User: The target is the HTH marR-type domain-containing protein from Sulfolobaceae.
Target sequence: MDYTLSETAQKLLVALLKKDGVTIRELIDLAEVNNTPALRALEELQKYKLIREERETTFPRRRLIYLTDDGKYVATRIKEIMEVLVKNHPPI
Starting binder sequence: SEEDEEIAEEVEEYGGLPKEPVERAYALMEAGILSRAQARRIAREYIRLAREVQDVLKRKAEGQ

A model of the two together, with the target as the first chain:
């Protein structure tokens, strides 16, 4: 039984941990990922309810992506996994 | 050893999460740079974090 996230979805989560409340374009730039995989990864993240979208109530009424509470929890763990060697042993 | 094989099997269960840090930790152990205890500690921390992620994904998938 494998519930998993694509590499692109993992990168989006870590990017959102740095700064959420961003447009899809801003998120793609921040995460340094390609557009097509990013759109598919956003569908993954929405499926697991790790992100939510809000539209601004004032002009220009941009669509902004936020981490949910579960999204922050998952993103934090993914970031820690990426750092697990450095935190437990200096790089060589 | 039998414990390291069990750890390796559990790490493989989380194949969609980045496991390169664990692979590198064991390579450093084989090179004599890390102790076996250090490599095992790193792998077990990975397993703990990965299980926590998987638990959320499972809950969200089953709640849909």
């Amino acid at each position: 039984m494998d519930y998993t996230l694509s590499e692109t979805a993992q990168k989006l989560l870590v990017a959102l941990l740095k700064k959420d409340g961003v447009t899809i374009r801003e998120l793609i730039d921040l995460a340094e990922v390609n557009n097509t995989p990013a759109l598919r990864a956003l569908e993954e993240l929405q499926k697991y309810k790790l992100i939510r979208e809000e539209r601004e109530t004032t002009f220009p009424r941009r669509r902004l992506i936020y981490l949910t509470d579960d999204g922050k929890y998952v993103a934090t763990r993914i970031k820690e996994i990426m750092e697990v060697l450095v935190k437990n042993h200096p790089p060589i | 050893s039998e414990e390291d094989e069990e750890i390796a099997e559990e790490v493989e269960e989380y194949g969609g999460l980045p496991k390169e840090p664990v692979e590198r930790a064991y390579a450093l152990m084989e090179a004599g740079i890390l102790s076996r205890a250090q490599a095992r500690r790193i792998a077990r921390e990975y397993i703990r974090l990965a299980r926590e992620v998987q638990d959320v994904l499972k809950r969200k998938a089953e709640g849909q």
Nothing here was tested in the lab; the structures, and every effect on binding, are a model's predictions. The first mutant carries L28F, in helix 2 of the binder. How does it compare with the starting sequence?

Model: Computed binding stays level, so the starting sequence remains the parent sequence. L28 rests against L85 of the target, and F28 does the same. Both side chains are nonpolar, which probably explains why one can stand in for the other: the phenyl ring is larger, but it finds no additional partner.

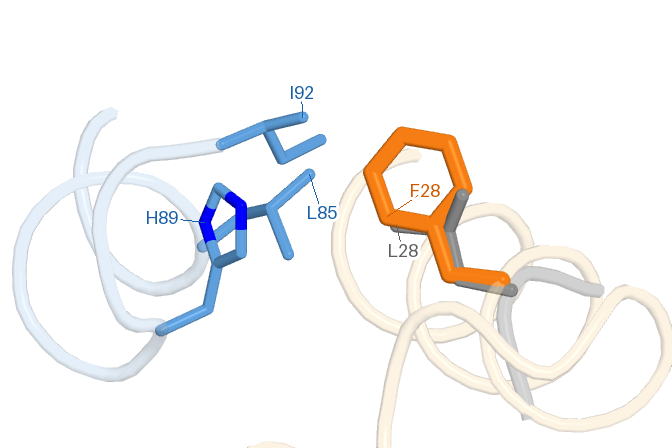
Close-up of L28F near target residues L85, H89 and I92, with the old side chain in gray, the new one in orange and the target's residues in blue. Dashes in these pictures mark polar contacts in a single prediction; a bond that most other predictions lack is treated as absent in the text.

User: Next is P18A, in the loop leading into helix 2. What does this change do to the parent sequence?

Model: It makes no real difference by the score, and the parent sequence stays as it is. P18 touches I81 and M82 of the target, while the smaller A18 has no lasting contact. The binder's G16 also loses a backbone hydrogen bond to Q10, and P21 loses V84. Against that, I33 gains H89, I42 gains L85 and E45 gains a hydrogen bond to N88. These gains may offset the losses.

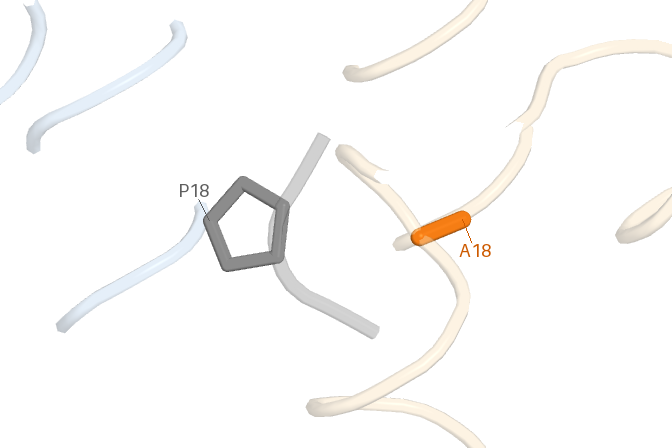
Close-up of P18A, with the old binder laid onto the new pose and no target residue near enough to be drawn.

User: The next mutant has Q54F, toward the end of helix 3. Is an aromatic ring favored over the amide there?

Model: Yes, it is favored by the calculation, and F54 is carried forward in the parent sequence. Q54 lies against the target's Y3 and its side chain hydrogen-bonds to that residue's backbone. F54 gives up the hydrogen bond but keeps Y3 and adds M1. The likely reason is that a large nonpolar ring suits a methionine and a tyrosine better than a polar amide does. Elsewhere, the binder's I42 also picks up L85.

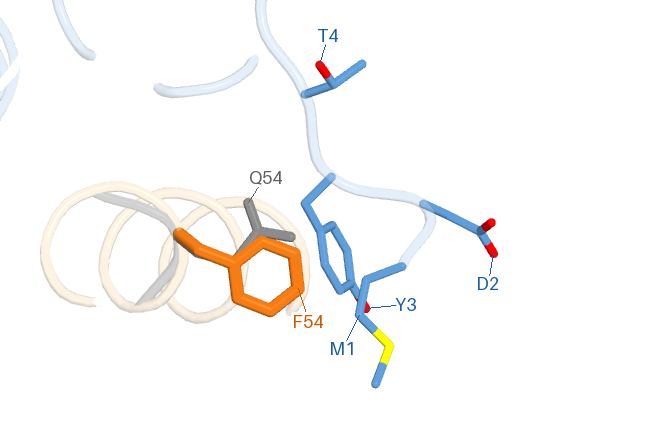
Close-up of Q54F beside target residues M1, D2, Y3 and T4.

User: What about M29A, in helix 2?

Model: The score barely moves, and the parent sequence keeps M29. Neither M29 nor A29 has a steady contact with the target, so shortening this side chain takes nothing away from the interface. The one recorded difference is elsewhere: the binder's E45 now sits near E80, a residue of the same negative charge, with no visible cost.

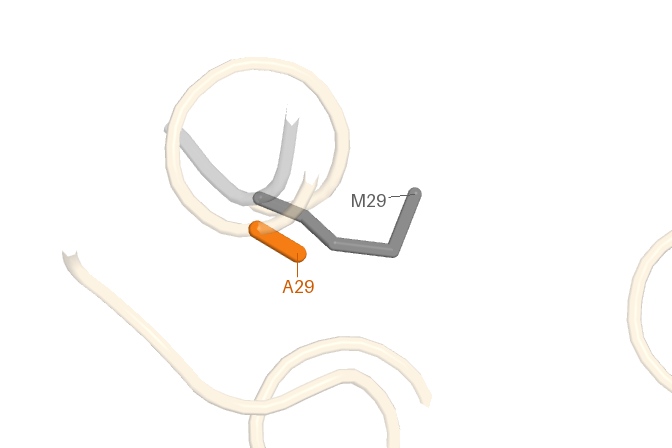
Close-up of M29A, where no target residue is near enough to be drawn.

User: The next mutant combines two loop changes, G16S and P18G. How does the pair do?

Model: The pair is superior by the score, so S16 and G18 both join the parent sequence. S16 keeps the backbone hydrogen bond to the target's Q10 that G16 makes, and adds a hydrogen bond to T4. G18 has only a marginal contact with I81, where P18 reaches both I81 and M82, and the binder's P21 loses M82 as well. The new polar contact at T4 is a plausible source of the gain, since serine has a hydroxyl and glycine has no side chain to offer. Still, the two changes come together, so neither can be given the credit.

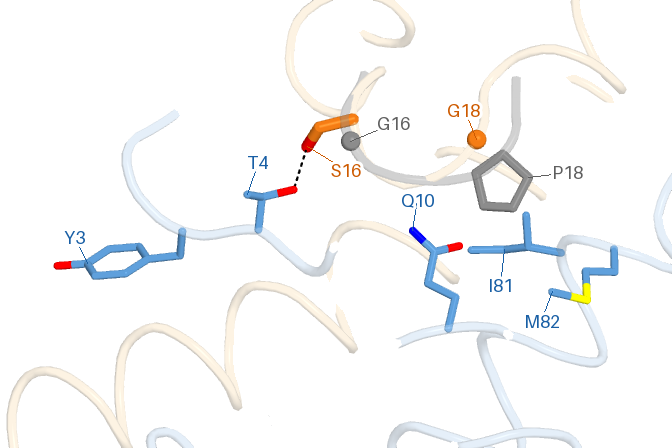
Close-up of G16S and P18G with target residues Y3, T4, Q10, I81 and M82.

User: Now R41K and L57V together, both in helix 3. Does trimming the leucine matter?

Model: The modelled interaction gets weaker, and the mutant is set aside. R41 only grazes the target's N88, and K41 does likewise. L57 touches Y3, T4, L5 and Y48, whereas V57 keeps all but T4. Valine is smaller, so it probably fills this nonpolar site less fully. That makes L57V the likelier cause, though the mutant doesn't separate the two changes.

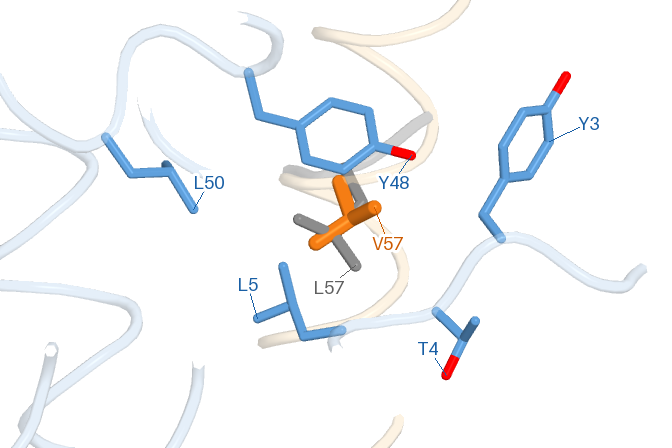
Close-up of L57V near target residues Y3, T4, L5, Y48 and L50.

User: A25I puts a larger side chain in helix 2. Does the extra bulk help?

Model: No, computed binding goes down, and A25 stays. The new I25 makes firm contact with the target's L85, which A25 hardly meets. But its neighbors pay: the binder's R24 loses L85, P21 loses V84, and S16 trades its hydrogen bond to T4 for ones to the backbones of Y3 and L5. L17 also gains L5. It seems that the added bulk displaces contacts that were already in place.

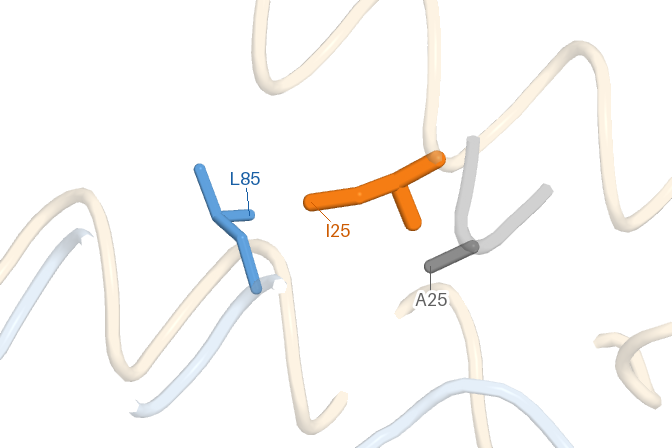
Close-up of A25I beside target residue L85.

User: The next mutant swaps two nonpolar residues for asparagine: L17N in the loop and I42N in helix 3. How does it fare?

Model: It is strongly disfavored, and neither change is kept. I42 sits against V84 and N88 of the target, and N42 has no steady contact at all. L17 lightly meets L5, Q10 and I81, while N17 rests on T4. The binder's S16 also loses its hydrogen bond to T4, P21 loses V84 and R24 loses L85. A polar amide is a poor match for a nonpolar neighbor such as V84, which may account for much of the damage at 42. The share due to each change can't be told from this mutant.

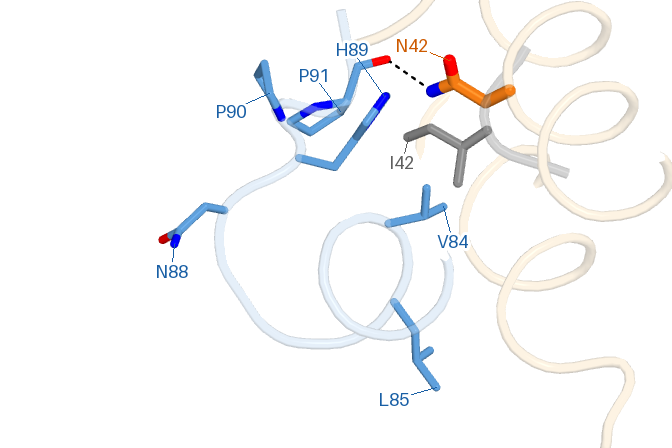
Close-up of I42N near target residues V84, L85, N88, H89, P90 and P91.

User: Then E45P and E52I, both in helix 3. What happens with a proline in the middle of that helix?

Model: Computed binding falls sharply, and the parent sequence is unchanged. E45 lies against V84 and close to the like-charged E80, and E52 forms a salt bridge with the target's R77. For the mutant, the model gives no placement reliable enough to read contacts from, so what P45 and I52 do is unknown. Proline tends to break or kink a helix, and that is a reasonable suspicion here. Losing the charge at 52 could also contribute, and the two aren't tested apart.

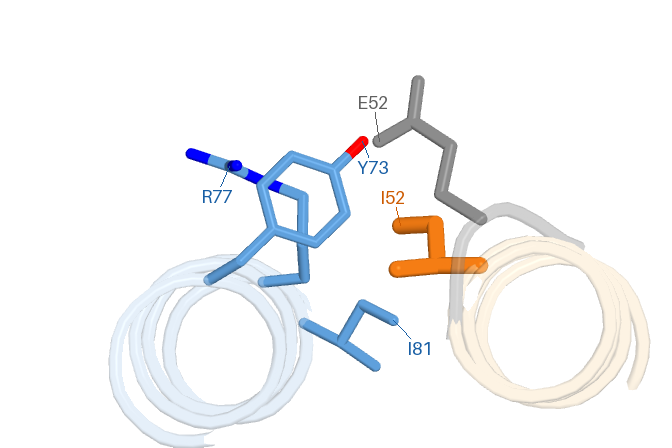
Close-up of E52I near target residues Y73, R77 and I81.

User: What about L17H in the loop with K58R in helix 3?

Model: This mutant is inferior by the score, and L17 and K58 remain. H17 actually gains contacts: it touches T4, L5 and Q10 and its side chain hydrogen-bonds to the backbone of L5. R58 stays against Y3, just as K58 does. Meanwhile the binder's S16 loses its hydrogen bond to T4, and F54 loses M1. One reading is that the new contacts at 17 come at the expense of better ones nearby, but two changes are mixed here.

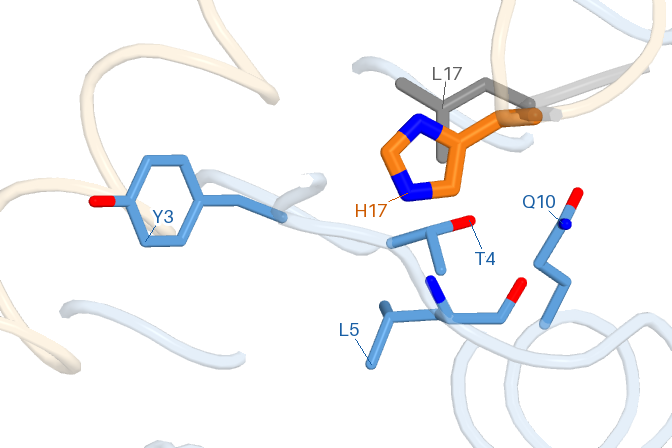
Close-up of L17H with target residues Y3, T4, L5 and Q10.

User: F54R returns to position 54 and replaces the ring with a charged side chain. Does it hold up?

Model: It does better than hold up: the calculation favors it, and R54 replaces F54 in the parent sequence. R54 keeps both of the target residues that F54 touches, M1 and Y3, and the binder's S16 now rests against T4 as well as hydrogen-bonding to it. Arginine is long and flexible, and its positive charge can interact well with an aromatic ring such as that of Y3. That may explain the gain, though the contacts at 54 look nearly the same before and after.

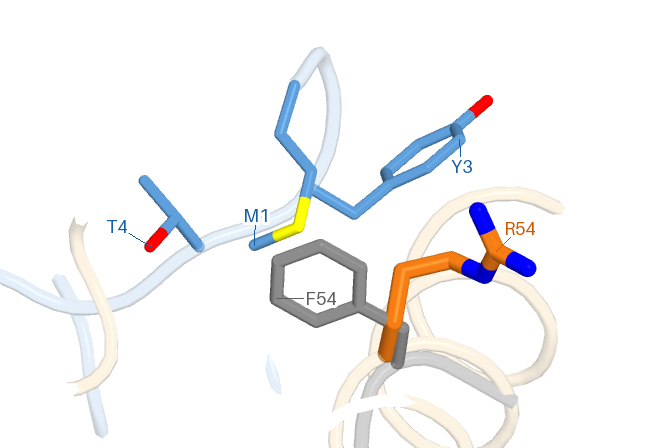
Close-up of F54R beside target residues M1, Y3 and T4.

User: L57F tries a larger nonpolar side chain where valine was tried before. Is bigger better?

Model: Far from it; the modelled interaction becomes much weaker, and L57 stays. F57 keeps Y3, L5 and Y48 and adds L50, but loses T4. Elsewhere the binder's S16 no longer rests on T4, L17 loses M1, and E45 moves away from E80. The ring is probably too bulky for the space that leucine fills, so its own contacts come at a cost to the loop.

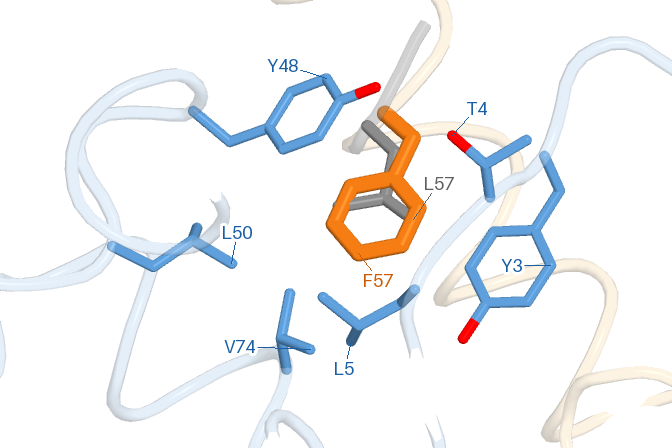
Close-up of L57F near target residues Y3, T4, L5, Y48, L50 and V74.

User: And L57Y, which adds a hydroxyl to that ring?

Model: This one is also far worse by the score, and the parent sequence keeps L57. Y57 touches the same four target residues as F57: Y3, L5, Y48 and L50. Again T4 is lost at this position, and S16 loses both its hydrogen bond to T4 and its packing there. The binder's Y14 also lets go of M1. Size again looks like the problem, and the hydroxyl brings no recorded hydrogen bond to make up for it.

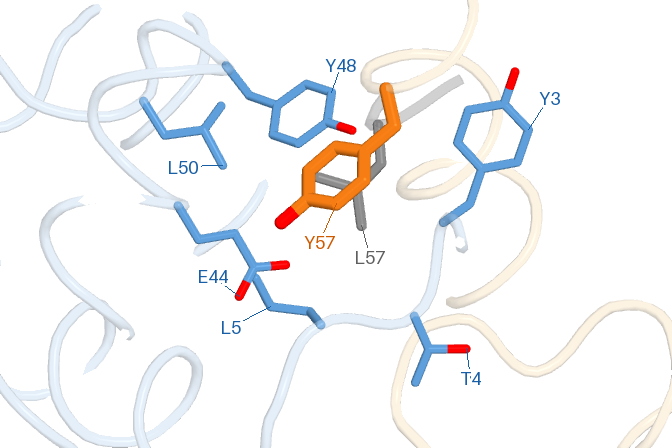
Close-up of L57Y with target residues Y3, T4, L5, E44, Y48 and L50.

User: K58R now comes alone. What does it do without a partner?

Model: Computed binding is essentially unchanged, so K58 is retained. Both K58 and R58 lie against the target's Y3. They are long and positively charged, which likely makes them interchangeable. The binder's Y14 and L17 lose M1 in this mutant, yet the score hardly responds.

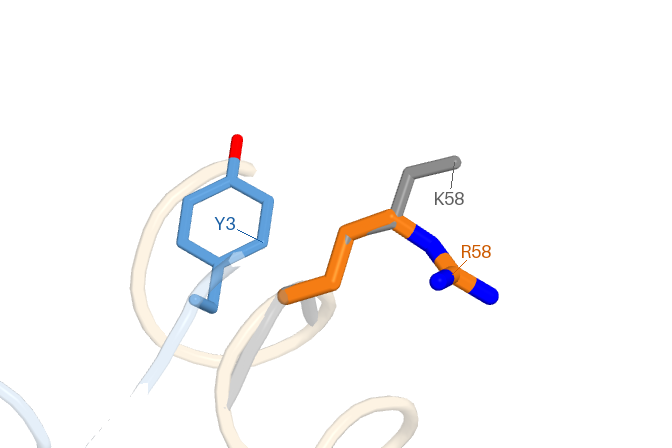
Close-up of K58R beside target residue Y3.

User: The next mutant pairs E13I, in helix 1, with L17Q in the loop. How does glutamine do at 17?

Model: The pair is heavily disfavored, and both changes are dropped. Q17 gains a good deal on paper: side-chain hydrogen bonds to the backbones of Y3 and L5, a backbone hydrogen bond to Q10, and contact with T4. It gives up the nonpolar contact between L17 and M1. The binder's S16 loses its hydrogen bonds to T4 and Q10, and Y14 loses M1. I13 has no steady contact, and E13 has only a slight one with M1. So the polar side chain at 17 seems to take over partners that S16 already serves, though E13I may share the blame.

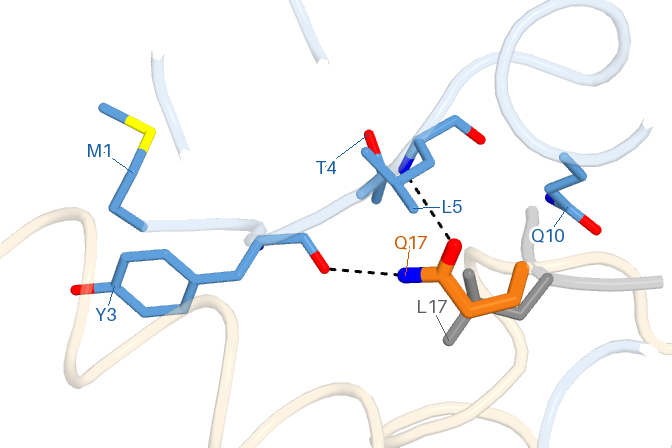
Close-up of L17Q near target residues M1, Y3, T4, L5 and Q10.

User: R24I removes a positive charge from helix 2. Does the target miss it?

Model: Apparently not: the mutant scores on a par with the parent sequence, which keeps R24. Both R24 and I24 rest against the target's L85. Since that partner is nonpolar, the charge probably matters little, and either side chain can cover it.

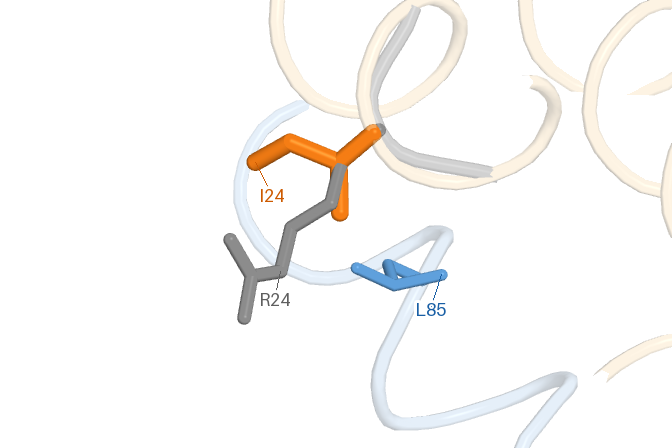
Close-up of R24I beside target residue L85.

User: Now A37E with K58R, both in helix 3. Does the added negative charge change anything?

Model: Hardly; the calculation puts this mutant level with the parent sequence, and neither change is adopted. Position 37 has no steady contact with the target as alanine or as glutamate. R58 holds on to Y3, as it does when changed alone. The binder's Y14, L17 and R54 all lose M1, and the contacts don't show why that costs so little.

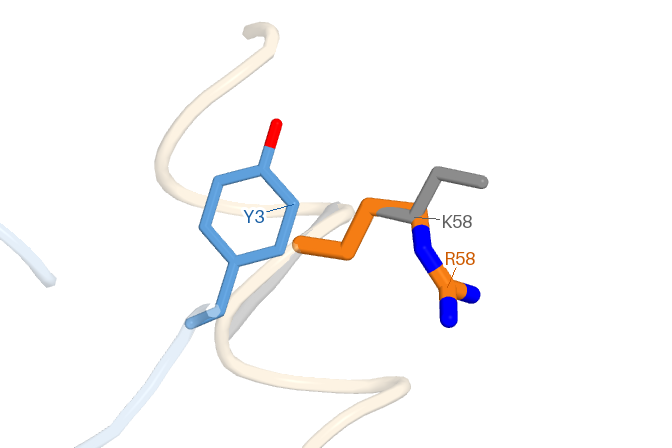
Close-up of K58R in the mutant that also carries A37E, beside target residue Y3.

User: I42Q tests a longer amide at 42. Can it replace the isoleucine?

Model: No, computed binding drops by a wide margin, and I42 stays. I42 sits against V84 and N88, whereas Q42 has only a faint contact with N88. The binder's S16 loses T4 entirely and Y14 loses M1. This change comes alone, so the loss belongs to it. The likely reason is that a polar side chain gives up the nonpolar contact with V84.

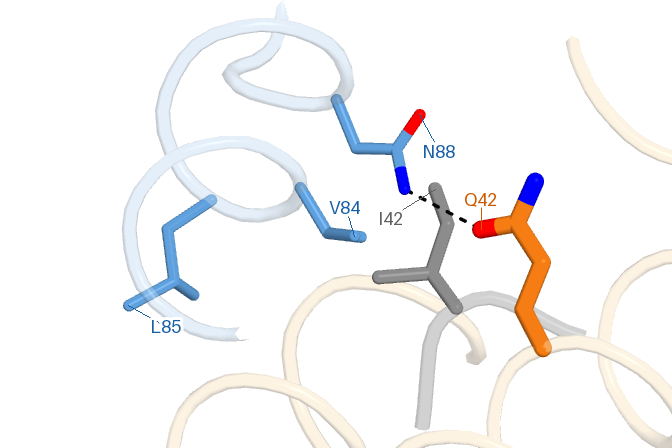
Close-up of I42Q with target residues V84, L85 and N88.

User: Next, I33M in the loop before helix 3, with E52R in the helix. Doesn't arginine at 52 face another arginine?

Model: It does, yet the score is about the same, and the parent sequence stands. E52 forms a salt bridge with the target's R77. R52 sits close to that like charge, while touching Y73 and R77. M33 grazes H89 just as I33 does. The binder's L49 also loses R77. One would expect the charge reversal to hurt, and the contacts don't fully explain why it doesn't; the added contact with Y73 may compensate.

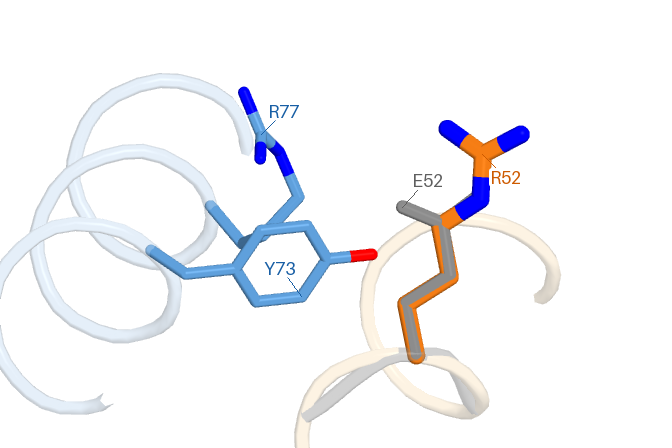
Close-up of E52R near target residues Y73 and R77.

User: Which sequence is the overall best, then, and how far is it from the start?

Model: It is the parent sequence carrying G16S, P18G and Q54R, the last reached by way of F54. It is far superior to the start by the score, and the model is confident of its predicted interface.
Best binder sequence: SEEDEEIAEEVEEYGSLGKEPVERAYALMEAGILSRAQARRIAREYIRLAREVRDVLKRKAEGQ

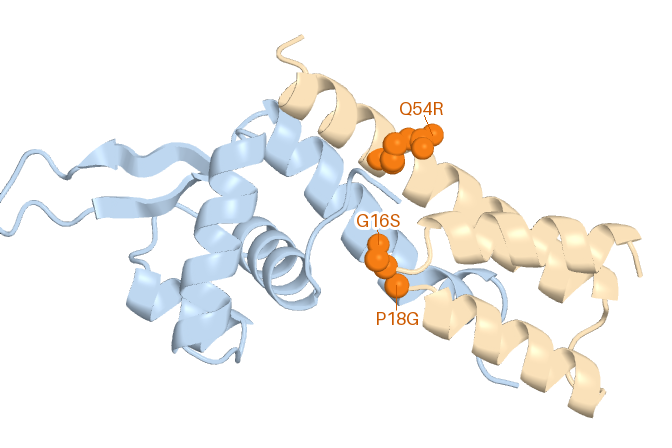
The whole final complex, with the target in pale blue, the binder in pale orange and the side chains that differ from the start as orange spheres.

User: So what does this target want from a binder?

Model: The predictions favor a nonpolar core along helix 3, with the loop before helix 2 closing over the start of the target's chain. At 57, leucine is preferred for the site formed by Y3, T4, L5 and Y48. Phenylalanine and tyrosine are each far worse alone, and valine is worse in company with R41K. At 42, isoleucine suits V84 and N88; glutamine is far worse alone, and asparagine appears in another poor mutant.

Position 54 wants a side chain that covers M1 and Y3: phenylalanine beats glutamine, and arginine beats phenylalanine. At 16 and 18, serine with glycine beats glycine with proline, but only as a pair; P18A alone changes little. Leucine is the safest choice at 17, since asparagine, histidine and glutamine all appear in losing mutants, though never alone.

Other positions are more tolerant. Against L85, position 28 accepts leucine or phenylalanine, and 24 accepts arginine or isoleucine, but extra bulk at 25 is disfavored. At 58, lysine and arginine serve equally well against Y3. The salt bridge from E52 to R77 looks helpful but isn't clearly essential, since arginine there, together with I33M, scores about the same.

What to avoid, then, is polar side chains at 42, rings at 57 and bulk at 25, and probably proline within helix 3. A new contact is also no guarantee of a better score: several losing mutants gain contacts at the changed residue while S16 loses its hold on T4.